Researcher: A glutamate on a helix of the target, an ABM domain-containing protein from Marinoscillum, meets an arginine, a serine and a valine from our nanobody binder.

The target sequence is: MTNQNIKEVVVYTLNEKVDPANAFAFVREILAGYHGVVSIETEQMLNDPLTYMDIIVWENAKQAQEAQQNFEKHPRASEFGHYFKETKFFAHFQPLQSN

The starting nanobody is: EVQLVESGGGLVQAGGSLRLSCAASGSISSFEFMGWYRQAPGKQRVVVASINSGGKTRYSNSVKGRFTISRDNAKNTVYLQMNSLKPEDTAVYYCWLILRTSRFYWGQGTQVTVSS

In silico complex, binder last:
Amino acid sequence: MTNQNIKEVVVYTLNEKVDPANAFAFVREILAGYHGVVSIETEQMLNDPLTYMDIIVWENAKQAQEAQQNFEKHPRASEFGHYFKETKFFAHFQPLQSN
Amino acid sequence: EVQLVESGGGLVQAGGSLRLSCAASGSISSFEFMGWYRQAPGKQRVVVASINSGGKTRYSNSVKGRFTISRDNAKNTVYLQMNSLKPEDTAVYYCWLILRTSRFYWGQGTQVTVSS
């Protein structure tokens, strides 16, 4: 099985008094500390200004899973609750196969 | 393709200062985020400073008040001024950036060694 780029989709809410720019910067700072991140896009939910979706592209599933498993050990993991109230959705997705 | 070239690392005594530079070469339209992370032997990588396209800066608690990130948009260069250096600041320092297309790029790193 060839290694393929993996999409991570996270839907989350911010705490009400958090400046969204700081939350987005925090996520990007965390990601820069991992191997295998290709890109991140962030979109706001239509009609809910506190809810956002990140689409993160990883080089492969192993790197995505290692980041997920090691998140609690990140030196800045304790700051997470300052920014984020709730994770509504988290999953890893692979490209569809032909045939 | 964006290439990042770090410079300014070296050996310095505790209490000293260094200024790191990261020049982005090649064609880029704008930065979305830029920053510096470091990795000491046996430790995880951690971002110590970042700056966004609007000029907002952020710092880790371990360097706040001692390090200053800045940028020169005309030269596509980001700087890290490191003052009051401590032995625990010893690490390889890497520049990173995210372009408007959301793609990440990392530099090759520059060694900073702070002797007691």

Modeller: Every structure and outcome here is computed from models of the interface, and none is measured. Numbering runs sequentially along each chain, without an antibody scheme.

Researcher: In the binder's CDR2, R58 forms a salt bridge with that glutamate, E29. It also hydrogen-bonds to target N22 and Y83, rests against A25 and lies near the like-charged R76. Is binding lost with R58K?

Modeller: Yes, predicted binding declines sharply, and the mutant has no reliable pose. Lysine keeps the charge, so the site probably needs arginine's reach and its broad hydrogen-bonding head.

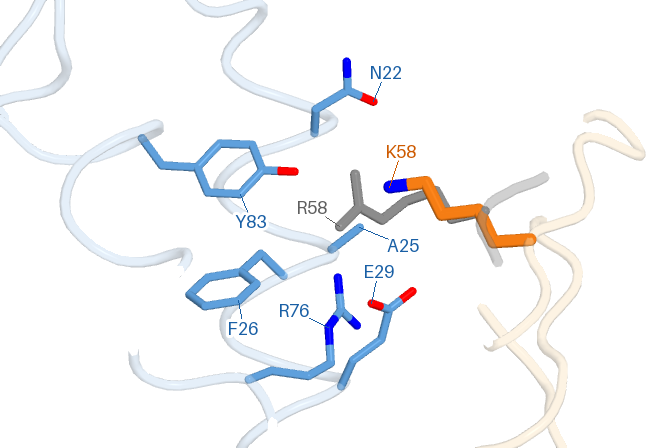
R58K beside target N22, E29 and Y83, with the old side chain gray, the new one orange and target residues blue. The close-ups each come from a single predicted structure, whose polar contacts are dashed; some don't hold up in repeat predictions, and the text doesn't count them.

Researcher: Binder E32 pairs with target R28, K56 with target D19 and N22, and R58 with target E29. Can I order E32L, K56R and R58S together without worrying about losing binding?

Modeller: No, predicted binding drops steeply, with no dependable placement. Removing two salt-bridging side chains is a plausible cause, though the mutations can't be judged separately.

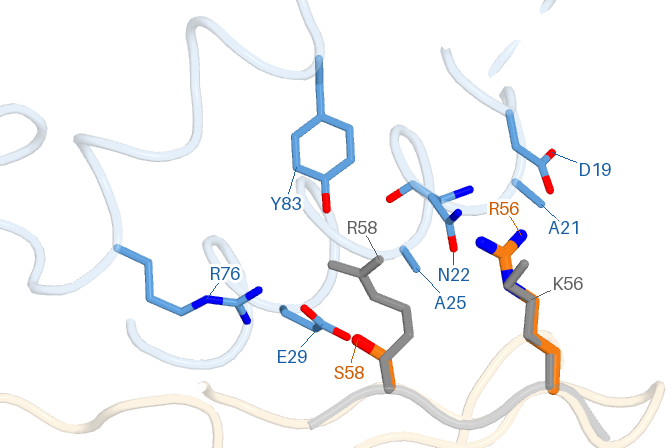
R58S and K56R laid onto the earlier pose, near target D19, N22 and E29.

Researcher: Binder F33 touches target A25 and R28, while CDR3 residues W96, S102 and R103 meet target A32, I40 and V38, respectively. Do F33G, W96Y, S102E and R103V give the target a stronger partner?

Modeller: No, a much weaker one is predicted, and its position is uncertain. Losing the F33 ring may leave a gap, but any of the four could contribute.

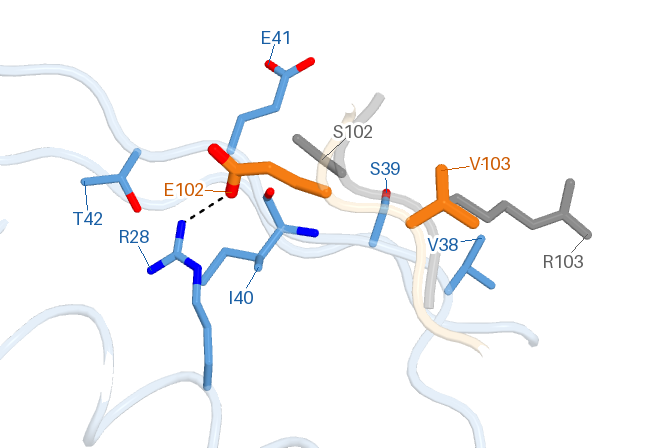
S102E and R103V beside target V38, I40 and E41.

Researcher: Binder F104 nestles among target L31 and V37 through I40, bonding backbone to backbone with V38. S102 bonds to target I40, and K56 to target D19 and N22. What's the likely effect of K56N, S102D and F104K?

Modeller: A large predicted loss, with no convincing complex. I suspect the cost of putting charged lysine into a mostly hydrophobic patch, although that mutation isn't isolated.

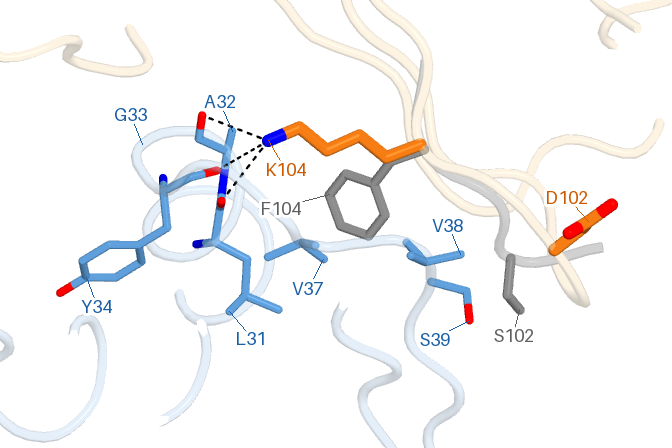
F104K and S102D with target L31, V37, V38 and S39.

Researcher: Binder S102 hydrogen-bonds to the backbone of target I40 through both its backbone and its hydroxyl. Is binding lost with S102G?

Modeller: No, a large gain is predicted, and this becomes the current lead. Glycine keeps the backbone bond, and binder E32 now also packs against target R28. Having no side chain may let CDR3 settle more comfortably along the target strand, outweighing the lost hydroxyl bond.

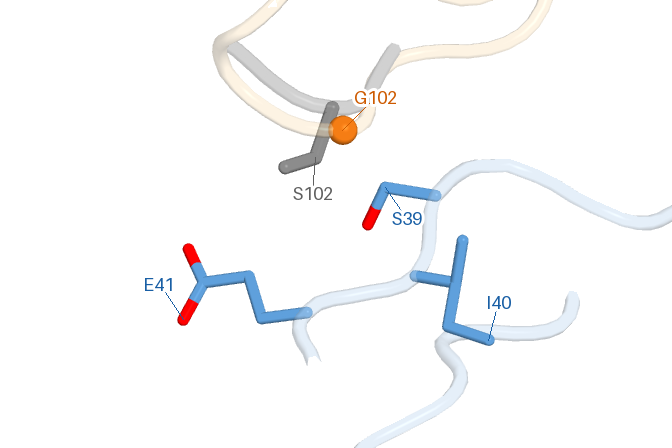
S102G beside target S39, I40 and E41.

Researcher: In the current lead, R58 contacts target N22, A25 and E29. Can I safely order R58H?

Modeller: No, binding is expected to drop heavily. Histidine only grazes target E29 and R76, although binder V47 gains contact with target A32, and R103 with target S39. Shorter and mostly neutral, histidine probably can't replace the salt bridge.

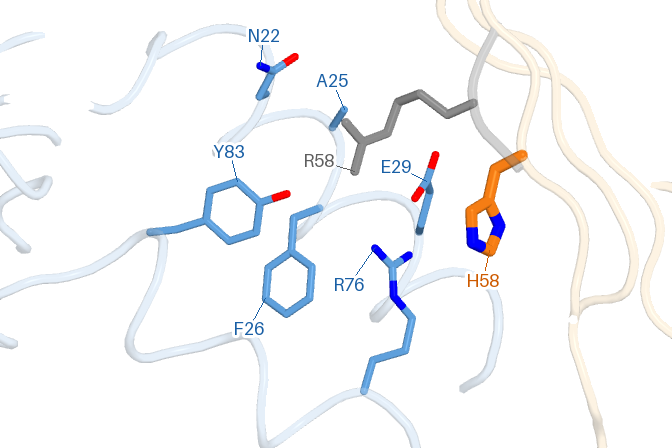
R58H among target N22, A25, E29 and R76.

Researcher: Binder G102 makes just its backbone bond to target I40. Could you check whether G102A makes a stronger partner than the current lead?

Modeller: It makes a far weaker one in the prediction. Alanine keeps that bond and touches target E41, but binder E32 loses its packing against target R28. Even a methyl group seems enough to disturb how the binder sits.

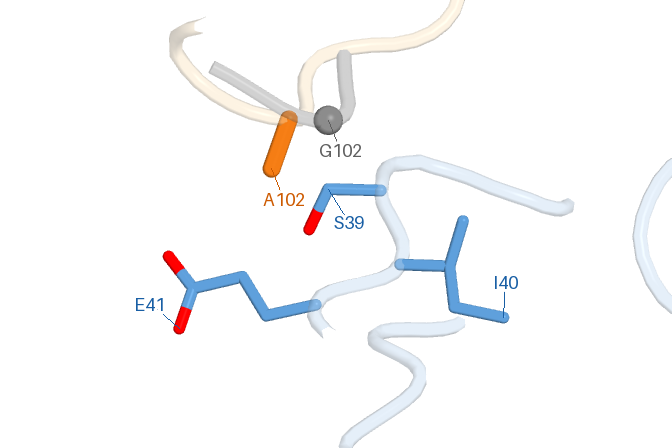
G102A beside target S39, I40 and E41.

Researcher: Binder K56 and R58 both bond to target N22, W96 touches target A32, and F104 covers the hydrophobic patch. What should I expect from K56Q, R58L, W96F and F104Y?

Modeller: A large loss in modelled binding, without a trustworthy pose. Leucine can't pair with target E29, and tyrosine's hydroxyl may be awkward to bury, but their shares are unknown.

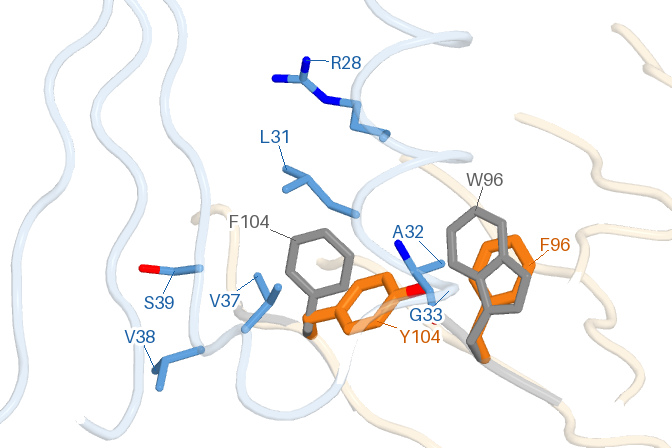
F104Y and W96F laid onto the earlier pose, near target L31, A32 and V37.

Researcher: Binder R103 leans on target V38. Is binding lost with R103W?

Modeller: Yes, predicted binding declines greatly. Tryptophan touches target V38 and S39, and binder V47 gains target A32. However, binder R58 loses target N22 and A25, and binder V46 loses target P75. The bulky ring may shift the whole nanobody, gaining local contact at the expense of distant ones.

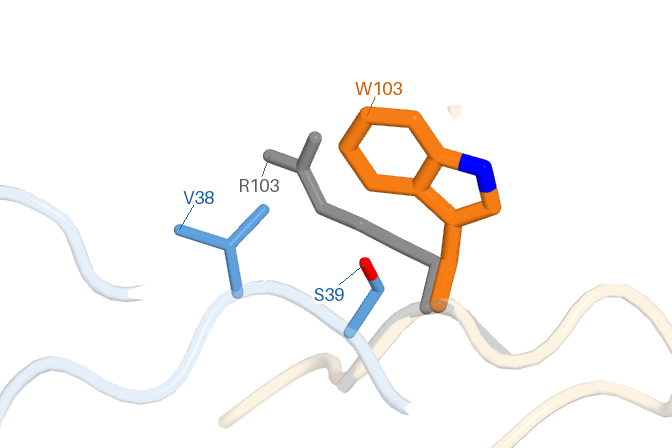
R103W next to target V38 and S39.

Researcher: Binder S50 and R58 both engage target E29, while F104 sits in the patch around target L31. Can I order S50D, R58D and F104Y without risking binding?

Modeller: No, computed binding falls a long way, and no clear pose emerges. Two aspartates facing target E29 would probably repel it, whatever the tyrosine does.

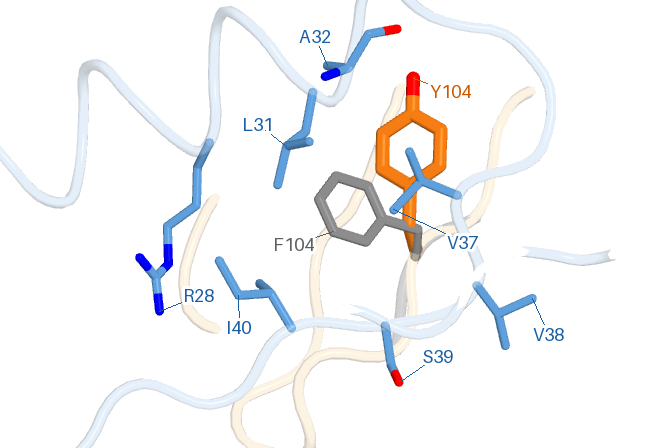
F104Y laid onto the earlier pose, among target L31, V37 and I40.

Researcher: Binder N52 has no steady target contact, K56 bonds to target N22, and G102 to target I40. Do N52T, K56S and G102S make a stronger partner?

Modeller: No, a much weaker one is predicted. Neither T52 nor S56 holds on to the target. S102 regains its extra bond and packs against target I40, while binder F104 loses target A32. That fits the earlier preference for glycine, though the other mutations may contribute.

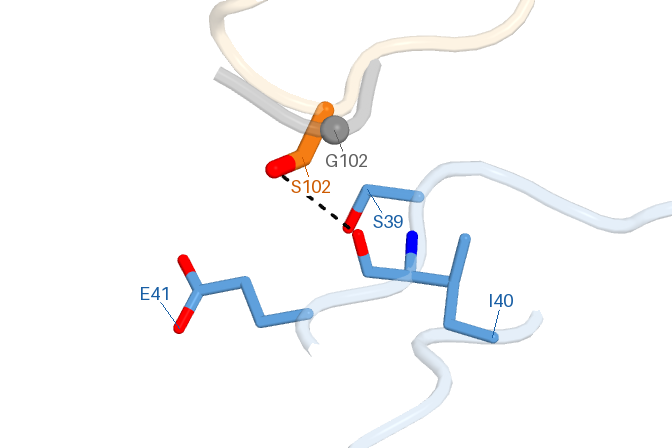
G102S beside target S39, I40 and E41.

Researcher: Binder R58 pairs with target E29, I98 rests on target R28, and G102 and F104 bond to the target strand. What's the likely effect of R58L, I98R, G102R and F104L?

Modeller: A large predicted loss, in a different pose. L58 brushes target P75 and S78, R98 meets target F71 and F80, R102 forms a salt bridge with target E8, and L104 lies by target F80 and F84. With both the helix and strand contacts altered, the original arrangement probably can't hold.

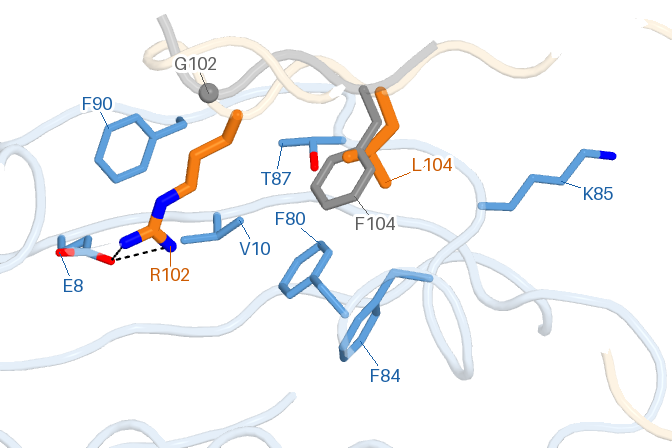
F104L and G102R near target E8, F80 and F84, with the old binder laid onto the mutant's pose.

Researcher: Binder S50 bonds to target E29, I98 touches target R28, and T101 skims target I40 and E41. Is binding lost with S50N, I98F and T101L?

Modeller: Yes, modelled binding declines severely, and the nanobody can't be placed with confidence. All three side chains grow, so crowding is one possible explanation.

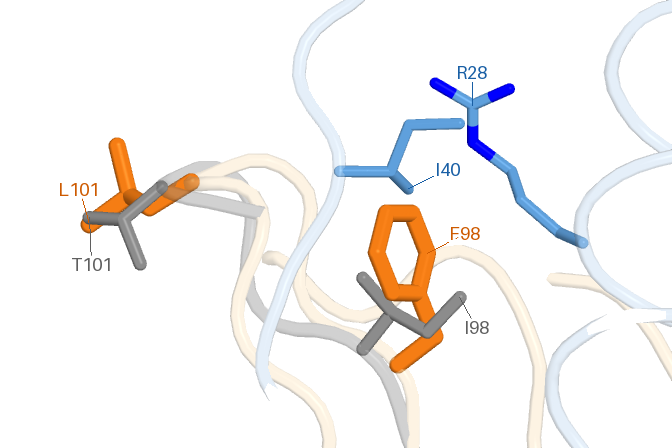
I98F and T101L with target R28 and I40.

Researcher: Binder F33 lies against target A25 and R28, and K56 bonds to target N22. L99 has no steady contact, and T101 only skims the strand. Can I order F33L, K56S, L99M and T101S without losing binding?

Modeller: Yes, binding is predicted to improve, and all four join the current lead. L33 keeps both contacts, S56 and M99 have no lasting ones, and S101 grazes target E41. So the ring at 33 and the K56 bond appear dispensable, but the contacts don't explain the gain.

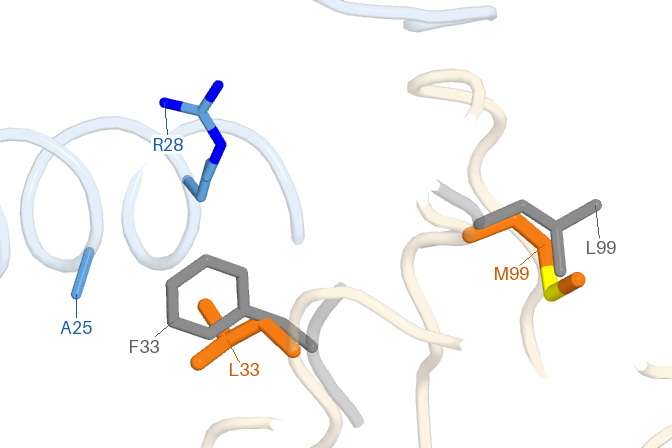
F33L and L99M, with target A25 and R28.

Researcher: Binder R58 and W96 now both contact target E29, I98 meets target R28, and F104 fills the hydrophobic patch. Would R58F, W96F, I98A and F104G give the target a stronger partner?

Modeller: No, a far weaker one is expected, with no settled pose. The mutant gives up a salt bridge and much of CDR3's hydrophobic surface, probably too much together.

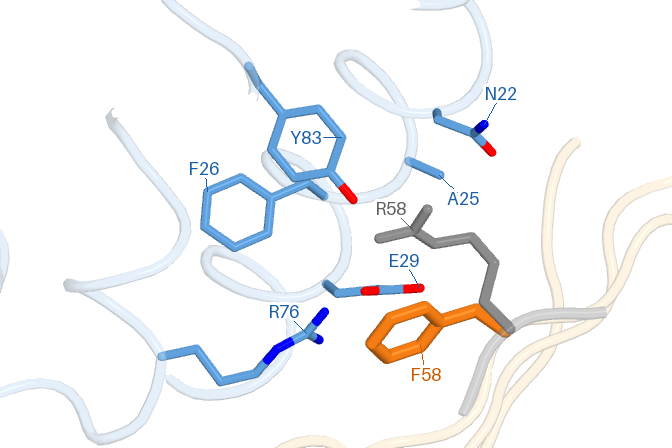
R58F laid onto the earlier pose, near target N22, E29 and Y83.

Researcher: Binder N52 and R100 make no steady target contact, and S101 lightly touches target E41. What's the likely effect of N52S, R100D and S101H?

Modeller: A gain in predicted binding, making this the current lead. S52 and D100 still lack steady contacts, and H101 only brushes target E41. Loop shape or overall charge might matter, but the contacts offer no explanation.

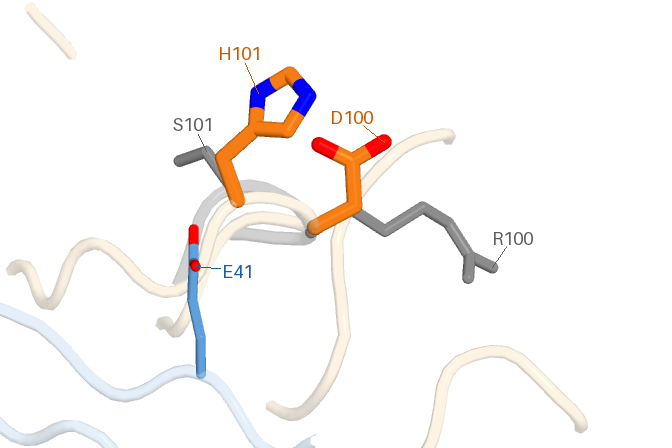
S101H and R100D, with target E41.

Researcher: Which design comes out best overall?

Modeller: That last mutant, which carries F33L, N52S, K56S, L99M, R100D, T101H and S102G relative to the start. Its predicted binding is far better, and its interface is modelled with confidence.

Its sequence is: EVQLVESGGGLVQAGGSLRLSCAASGSISSFELMGWYRQAPGKQRVVVASISSGGSTRYSNSVKGRFTISRDNAKNTVYLQMNSLKPEDTAVYYCWLIMDHGRFYWGQGTQVTVSS

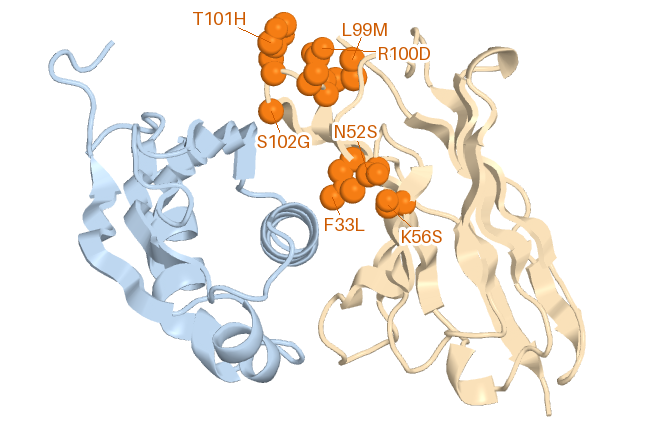
The whole final complex, with the target pale blue, the binder pale orange and side chains that differ from the start as orange spheres.

Researcher: So what does this target want from a binder?

Modeller: Along the target helix, the predictions favor arginine at binder position 58, joined by S50 in engaging target E29. Binder E32 pairs with target R28, while hydrophobic L33, W96 and I98 cover the helix. Along the target strand, they favor glycine at 102 and phenylalanine at 104, both making backbone bonds, with the ring tucked between strand and helix. Framework residues Y37, R45 and W106 add contacts around target H35.

The predictions argue against lysine or histidine at 58, even small side chains at 102, and tryptophan at 103. Acids facing target E29 and charge in the hydrophobic patch also look unfavorable, though the evidence at binder 32, 50, 96, 98 and 104 comes only from combined mutations. The room for variation lies mainly at the margins, at binder 52, 56 and 99 through 101.